The target was a Cupin 2 conserved barrel domain-containing protein from a BD1-7 clade bacterium.

Target sequence: MTHIDRFEDFAKLERMTGQKSQFRRKWVGWLVLASLFSIPASAAQLLQTTKTWEGNPIVYPKGTPEVTAVRIVIEEGKPLPYHCHPVPTLGYIVKGELEIETKSGDKNVVREGDAVVEVLNKMHSGIALKGPVEIVAFYVGQVGIPNTLHAGTADAAKYCSE

Starting minibinder, 86 residues: NYLTVEDLDGIIKTLRKFGKDAEGIIKLIKEFKKKAKFDKDALEFLYLLDFELQQIAAKITEEQFQEAKDIIDGVIEKVKKEKEKQ

Predicted complex (target, then binder):
């Protein structure tokens, strides 16, 4: 048994000296304190949807799956150009505030702690309202299909709309 | 042009060191170089390169990523300063 004299409450309780206080006294004290610091774990649902934030149905690729996770930093003054994702793109905002906009004028502001399903098969852009914005994104992709396509490319014309 | 062929070639030279993983970005730069003038689209294109570099970050080393980022950011700052003089 290891005894730690840092517990002043135990020292003040020396008046209880008739007890088997030396056996496991230190560890009992720590276990009680550790129990008091235990926070019940809880799950909080961040998102449940069948559609992207702009209202497009989510369709999973049917080919060979290829998941890609990226960390994206968007600095103030460095907007994302118009691009599209031909595959479902799941995002979690680690830091900052991002405004996402489609060419049709749909807008969404996502903030620290938000989960989002990004625009699917349509051109969109983003700008940091409060930067830097840090995102972890998961592309739920397919082998042979790029995760991101840029406006004006032939591949974008194949998979994406304005 | 605030953004020059030499700037774009410098970025390509660095990216070639990364092999296959950077070929998509190099293709974008080569297509952009076909333009007669860059000034109108320069910053938007450089922001695209910054975004594309982040897309391959897990496939390259941290040293490679930082090298490419520093070059791209340097060109961005140069172009911003030149545009402000107008």
């Amino acid at each position: 048994m290891t005894h730690i004299d840092r517990f002043e409450d135990f020292a003040k309780l020396e008046r209880m000296t008739g007890q088997k206080s030396q056996f496991r006294r230190k560890w009992v004290g720590w276990l009680v304190l550790a129990s008091l610091f235990s926070i019940p774990a809880s799950a909080a649902q961040l998102l449940q949807t069948t559609k992207t934030w702009e209202g497009n149905p989510i369709v999973y690729p049917k080919g060979t799956p290829e998941v890609t996770a990226v960390r994206i930093v968007i600095e103030e003054g460095k907007p994302l150009p118009y691009h599209c994702h031909p595959v479902p793109t799941l995002g979690y905002i680690v830091k900052g505030e991002l405004e996402i906009e489609t060419k049709s004028g749909d807008k969404n502001v996502v903030r620290e702690g938000d989960a989002v399903v990004e625009v699917l098969n349509k051109m969109h852009s983003g700008i940091a309202l409060k930067g830097p914005v840090e995102i972890v994104a998961f592309y739920v992709g397919q082998v042979g299909i790029p995760n991101t396509l840029h406006a004006g490319t032939a591949d974008a014309a194949k998979y994406c709309s304005e | 042009n605030y953004l020059t062929v030499e700037d774009l070639d410098g970025i390509i030279k660095t990216l070639r060191k990364f092999g296959k993983d950077a070929e998509g970005i190099i293709k974008l730069i080569k297509e952009f170089k076909k333009k007669a003038k860059f000034d109108k689209d320069a910053l938007e294109f450089l922001y695209l390169l910054d975004f594309e570099l982040q897309q391959i970050a897990a496939k390259i080393t941290e040293e490679q990523f930082q090298e490419a980022k520093d070059i791209i950011d340097g060109v961005i700052e140069k172009v911003k300063k030149e545009k402000e003089k107008q």

All structures and binding changes here were predicted by a computational model, and none was measured.

Step 1 made the substitutions L48->V/I76->L in the starting binder. L48, on helix 3, rested against target P81 and H150, while I76, on helix 4, grazed target K78. The pair yielded a binder predicted to be looser, so the starting sequence remained the working design. The variant could not be placed reliably on the target. The shorter valine may have fallen short of P81 and H150, though I76->L could also have contributed.

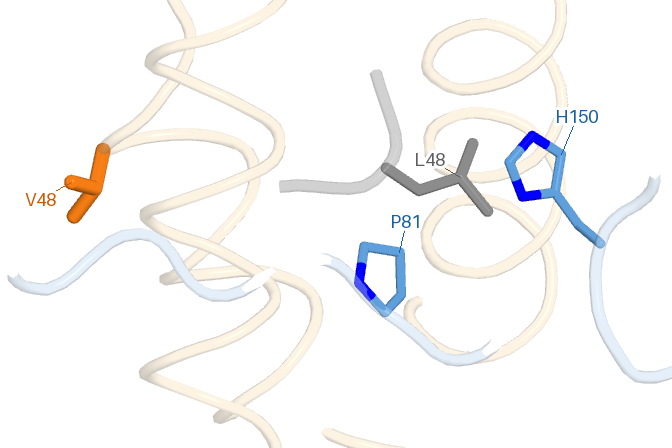
L48->V overlaid on the earlier pose near target P81 and H150, with the old side chain gray, the new one orange and target residues blue. Throughout, dashed lines are the polar contacts of just the one model drawn; the text follows the consensus of the predictions, so the two can differ.

Step 2 tried F51->Y/Q55->W/K80->S. On helix 3, F51 sat among target I72, L80, H83, T148 and H150, and Q55 hydrogen-bonded to target Y139. K80, on helix 4, brushed target G77. With these substitutions, the modelled interaction was undermined. No dependable binding mode emerged, perhaps because an added hydroxyl and a bulky indole were hard to accommodate.

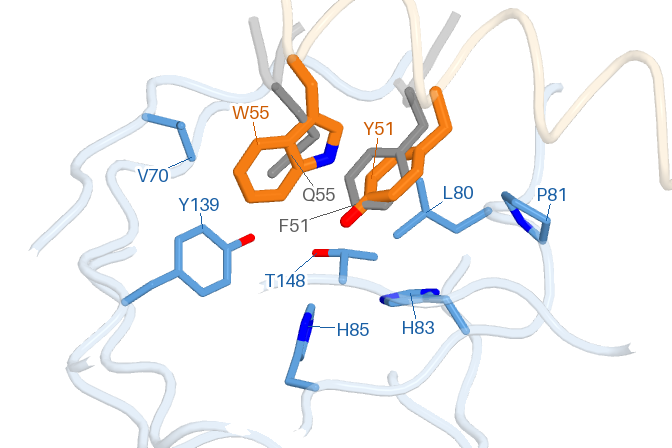
F51->Y/Q55->W with target residues including L80, H83, Y139 and T148.

Step 3 reversed two charges with E52->R/K80->E. E52, on helix 3, hydrogen-bonded to target H150, whereas K80 hardly reached the target. The pair weakened predicted binding. The new contacts were uncertain, but arginine cannot accept a hydrogen bond as glutamate does, which may have cost the link to the histidine.

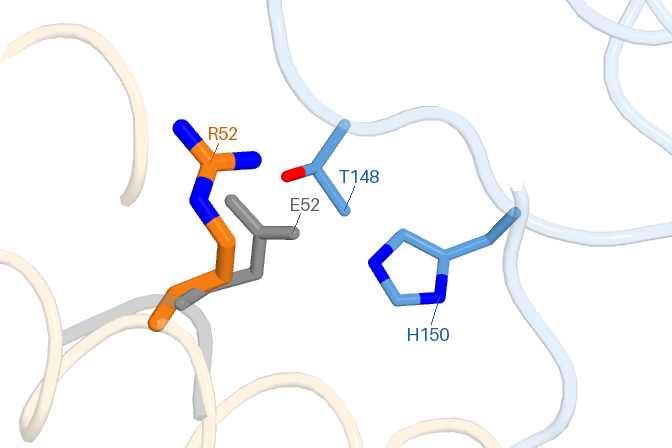
E52->R beside target T148 and H150.

Step 4, E52->T/D73->Q/K80->L, changed the same two positions along with D73, which formed a salt bridge from helix 4 to target K78. Computed affinity was reduced. The model settled on no clear arrangement. Removing both carboxylates probably weakened the polar links to target H150 and K78.

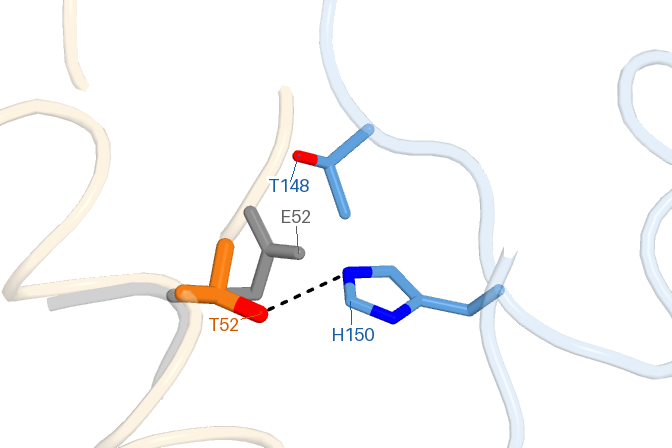
E52->T beside target T148 and H150.

Step 5 combined L48->R/F51->I/K69->R. L48 and F51 covered the target surface around I72, L80, P81 and H150, and K69, on helix 4, paired with target E75. With these in place, the binder plausibly bound worse, according to the model. Its position was unresolved. A charge at 48 and the loss of the ring at 51 may both have disturbed the packing.

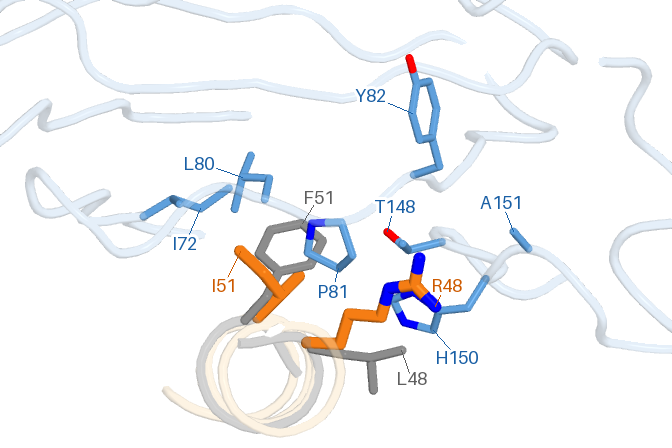
L48->R/F51->I overlaid on the earlier pose near target I72, L80, P81 and H150.

Step 6 tested E44->D/F51->Y/D73->E. E44, on helix 3, lightly touched target P81, F51 lay against target I72 and its neighbors, and D73 paired with target K78. In this variant, the predicted hold on the target was weaker. No reliable complex resulted, conservative as each substitution was. Tyrosine at 51 had now appeared in two losing variants, suggesting that its hydroxyl was unwelcome, although it was never tested alone.

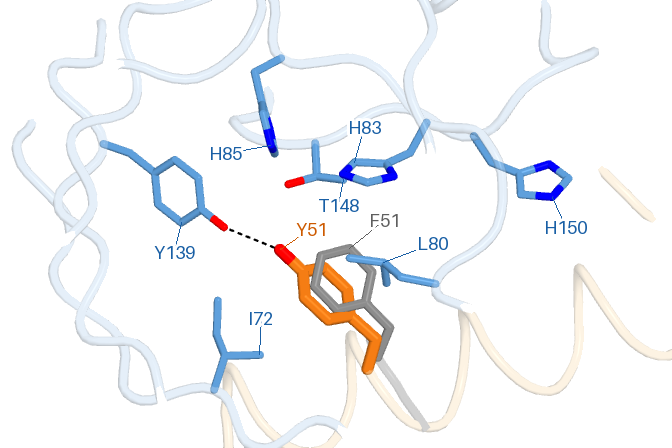
F51->Y among target residues including I72, L80, H83 and Y139.

Step 7 introduced F51->N/Q55->I, replacing the ring beside target I72 and L80 and the amide bonded to target Y139. This yielded a binder expected to be looser. Its contacts could not be assigned, but the substitutions likely mismatched both sites, putting a polar group against nonpolar side chains and a hydrocarbon where a hydrogen bond had been.

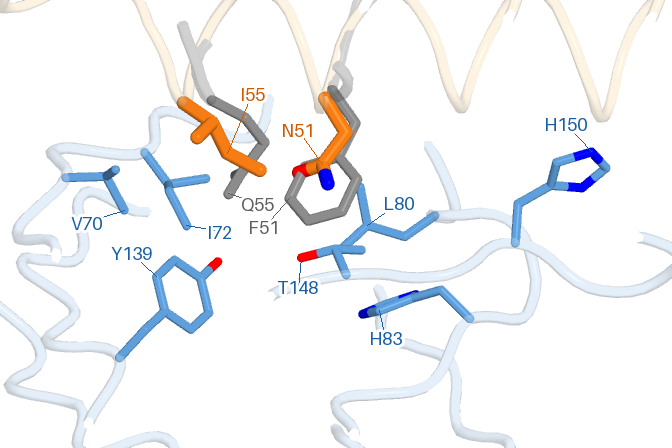
F51->N/Q55->I with target residues including I72, L80 and Y139.

Step 8 made L48->W/I60->F. L48 touched target P81 and H150, while I60, in a binder loop, had no consistent target contact. Due to this pair, the predicted interaction was greatly reinforced, and the variant became the working design. W48 lay against target H150, and binder Y47 gained a contact with target P81. The broad indole probably offered the histidine more surface than leucine had. F60 made no lasting contact with the target, but an effect through the binder's fold could not be excluded.

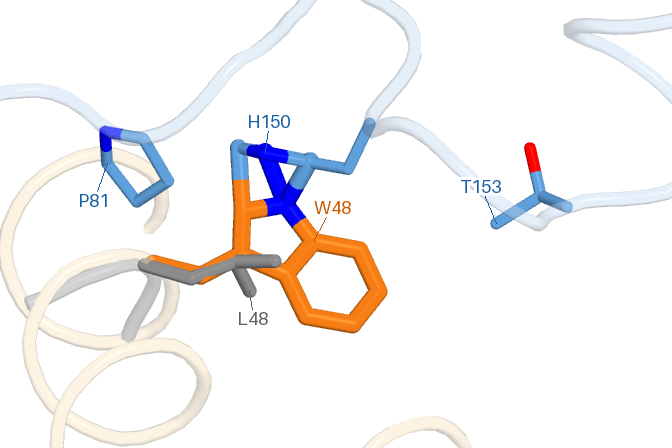
L48->W near target P81, H150 and T153.

Step 9 applied E44->G/F51->V/I76->V to the new working design. There, E44 contacted target P81, F51 met target I72, L80, H83 and T148, and I76 skimmed target K78. The substitutions sharply weakened predicted binding. V51 kept only target I72, G44 grazed target P79 and P81, and V76 had no regular partner. Binder D50 lost a salt bridge to target K78 and lay near the like-charged target E75, while binder Y47 and Q54 also lost packing. The smaller side chains apparently left helix 3 poorly seated.

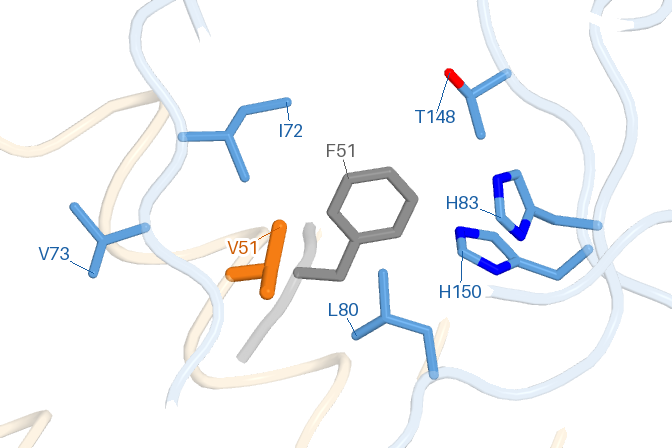
F51->V with target residues including I72, L80, H83 and T148.

Step 10 tried Y47->L/D73->Q. Y47, on helix 3, hydrogen-bonded to the backbone of target G77 and lay along target K78, P79 and P81, while D73 paired with that same K78. Predicted affinity was greatly reduced. The model found no trustworthy placement, possibly because two attachments to one target loop had been disrupted together.

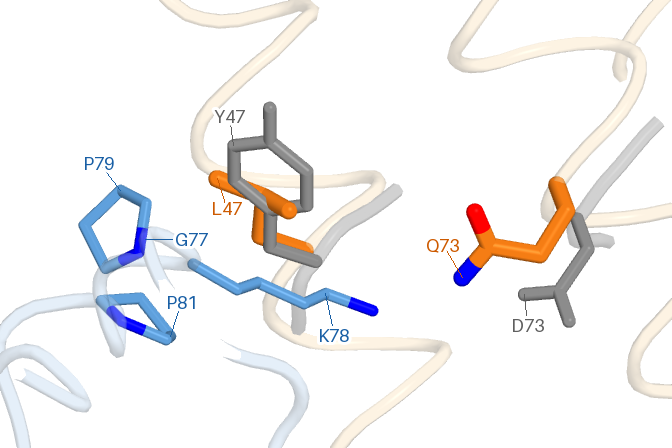
Y47->L/D73->Q beside target G77, K78, P79 and P81.

Step 11, Y47->H/D50->Q, changed the same tyrosine and D50, the helix 3 acid paired with target K78. The prediction was that this binder plausibly bound far worse. Its geometry remained uncertain. Histidine may have been too short to reach the backbone of target G77, and glutamine offered the lysine no countercharge.

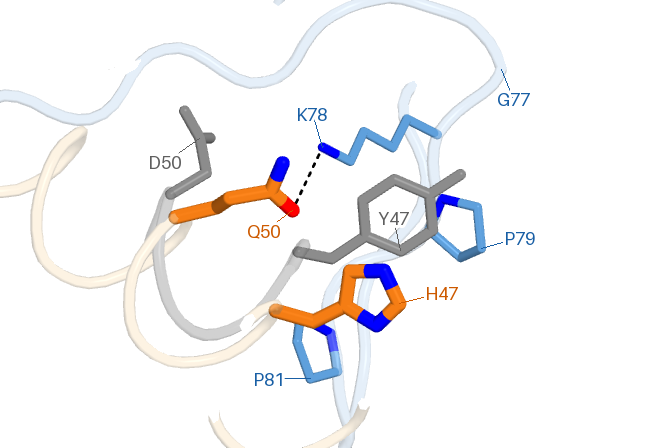
Y47->H/D50->Q beside target G77, K78, P79 and P81.

Step 12 combined W48->L/D50->E/F51->S. W48 touched target H150, D50 bridged to target K78, and F51 occupied the patch around target I72 and L80. In this variant, the modelled hold on the target was much weaker. No clear complex was obtained. Since glutamate preserved the charge at 50, the loss of both aromatic side chains was the likelier cause.

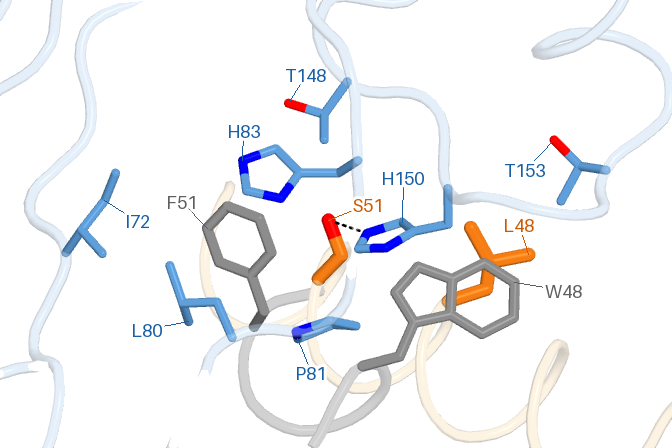
W48->L/F51->S with target residues including I72, L80, P81 and H150.

Step 13 tested Y47->A/Q55->F, at residues that hydrogen-bonded to the backbone of target G77 and to target Y139, respectively. The pair yielded a binder predicted to be far looser. The new contacts were unresolved, but neither replacement side chain could form those bonds, and alanine presumably gave up most of the packing along target K78 and P79.

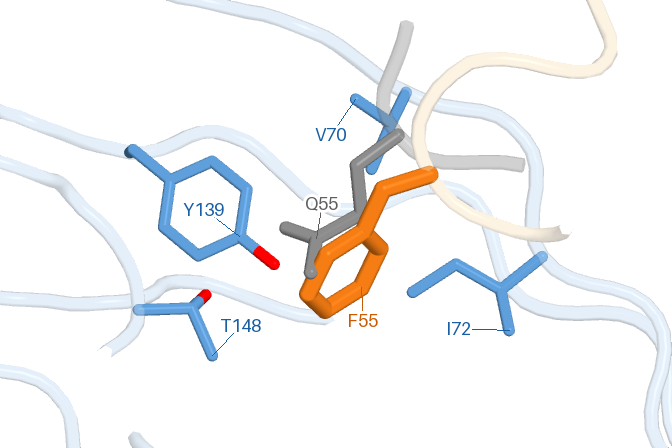
Q55->F near target V70, I72, Y139 and T148.

Step 14 introduced K33->L/D50->E/A68->L. D50 paired with target K78, while K33, on helix 2, and A68, on helix 4, had no persistent target contacts. With these substitutions, the computed interaction was strongly reinforced, and all three joined W48 and F60 in the working design.

E50 kept the salt bridge despite lying near the like-charged target E75, and neither leucine engaged the target. Helix 1 gained contacts: binder V5 met target H150, D9 met target T153, and K13 formed a salt bridge with target D155. Binder Y47, F51 and Q54 lost packing against target P81, H83 and V73, respectively. The leucines may have adjusted the helical bundle so that helix 1 reached the target, but the contacts did not show which substitution mattered.

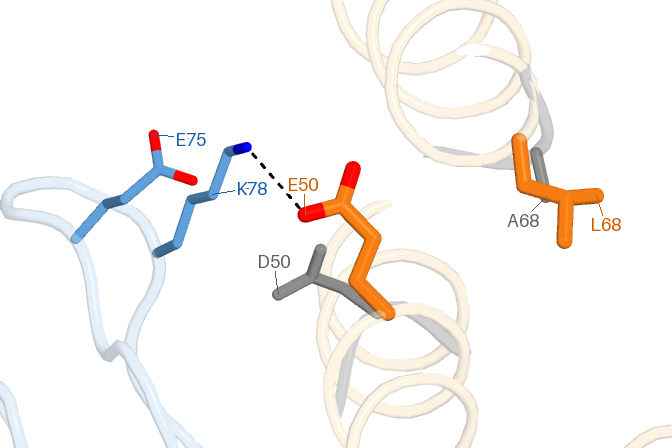
D50->E/A68->L with target E75 and K78.

Step 15 made D9->Q/R16->M/Y47->F. On helix 1, D9 touched target T153, and R16 hydrogen-bonded to both the backbone and side chain of target T148. Y47 still bonded to the backbone of target G77. The substitutions greatly weakened modelled binding. F47 kept the packing against target K78 and P79 but lacked the hydrogen bond, M16 had no stable partner, and Q9 made only glancing contacts. Binder E52 lost its bond to target T148, and Q54 its packing with target I72. The lost hydrogen bonds probably outweighed the new contacts from binder E6 to target T153 and A154.

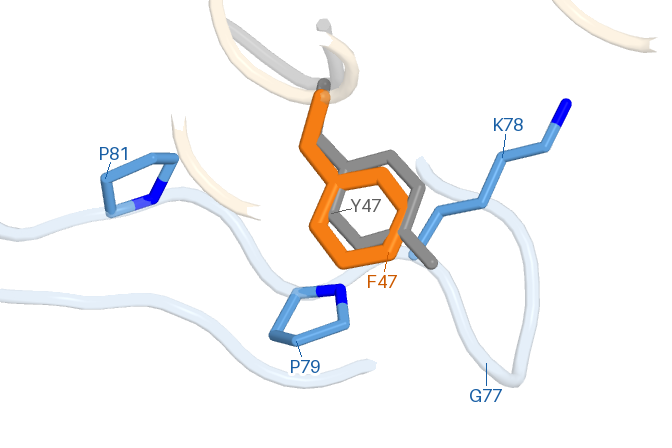
Y47->F beside target G77, K78, P79 and P81.

Step 16 tried L8->Y/W48->R. L8, on helix 1, just reached target H150, while W48 now nestled among target P81, H83, T148, L149 and H150. Expected affinity fell steeply. Y8 found no consistent contact. R48 kept target P81 and H150 and hydrogen-bonded to the backbone of target A151, but gave up the rest. Binder R16 and E44 lost hydrogen bonds to target T148 and H150, respectively, although binder E52 gained one to that histidine. A flexible, charged side chain seemed a poor replacement for the indole's broad face.

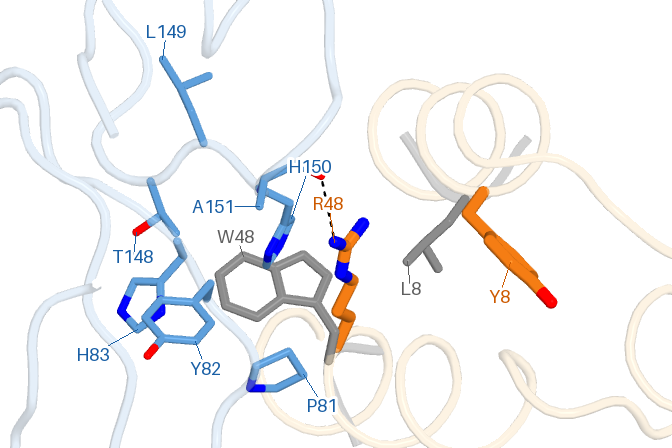
L8->Y/W48->R with target residues including P81, H83, H150 and A151.

Step 17 tested E44->S/E50->K. E44 lay against target P81 and hydrogen-bonded to target H150, and E50 sat near target E75 while pairing with target K78. With both in place, the binder plausibly bound much worse in the model. It could not be positioned with confidence. Serine was probably too short to reach the histidine, and lysine may have been repelled by target K78 more than it was attracted to E75.

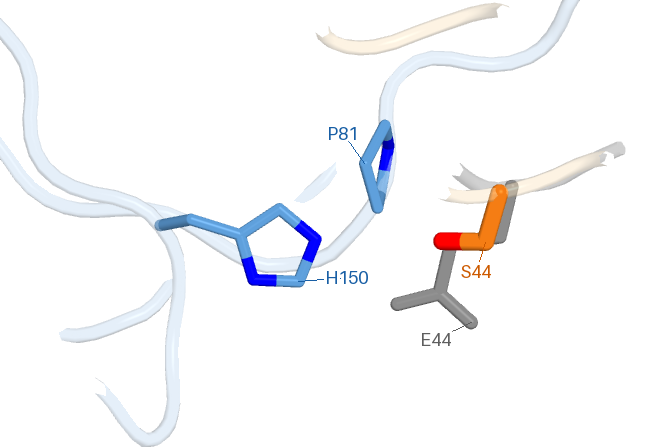
E44->S overlaid on the earlier pose near target P81 and H150.

Step 18 combined E50->L/F51->L/E52->Q. E50 bridged to target K78, F51 rested on target I72, L80 and T148, and E52 hydrogen-bonded to that threonine. This variant's predicted hold on the target was far weaker. No dependable structure was available to explain it, but losing the salt bridge and the aromatic ring were both likely costs.

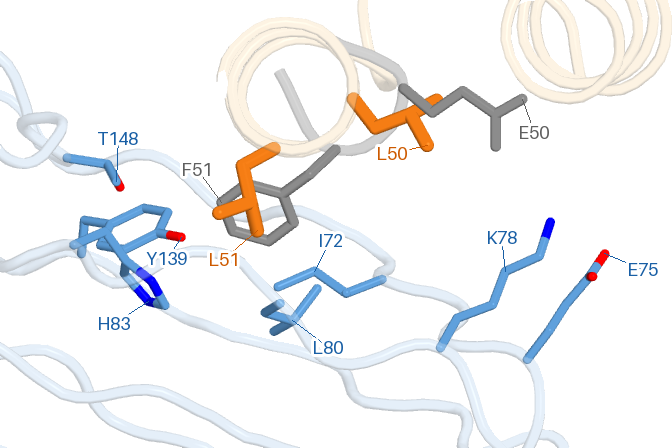
E50->L/F51->L with target residues including I72, E75, K78, L80 and T148.

The best design overall was the working design from step 14, which carried K33->L/L48->W/D50->E/I60->F/A68->L. It was predicted to bind far better than the starting binder, with a confidently modelled interface.

Final sequence: NYLTVEDLDGIIKTLRKFGKDAEGIIKLIKEFLKKAKFDKDALEFLYWLEFELQQIAAKFTEEQFQELKDIIDGVIEKVKKEKEKQ

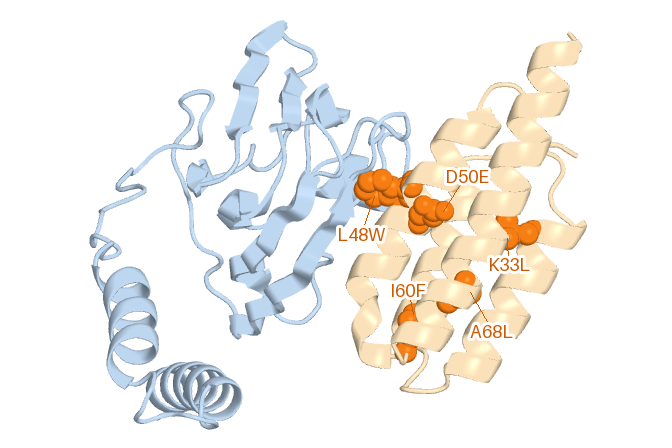
The whole final complex, with the target pale blue, the binder pale orange and the side chains that differ from the start as orange spheres.

The predictions favored a binder with three aromatic side chains on helix 3. Tyrosine at 47 lay along target K78 and P79 and bonded to the backbone of target G77. Tryptophan at 48 covered target P81, H83 and T148 to H150, and phenylalanine at 51 met target I72, L80 and T148. Polar residues surrounded this core in the favored design: acids at 50 and 73 for target K78, lysine at 69 for target E75, glutamates at 44 and 52 for target H150 and T148, and glutamines at 54 and 55 for the target's V73 backbone and Y139. Helix 1 extended the interface through V5, D9, K13 and R16. The hydrophobic L33, F60 and L68 accompanied the gains without steadily touching the target.

Substitutions were always made in groups, so the preference at any one position remained an inference. Within that limit, the predictions disfavored replacing Y47 or F51, even with a close aromatic relative, putting a smaller or charged residue at 48, making 55 hydrophobic, removing the negative charges that faced target K78, and stripping the hydrogen-bond partners from target T148 and H150.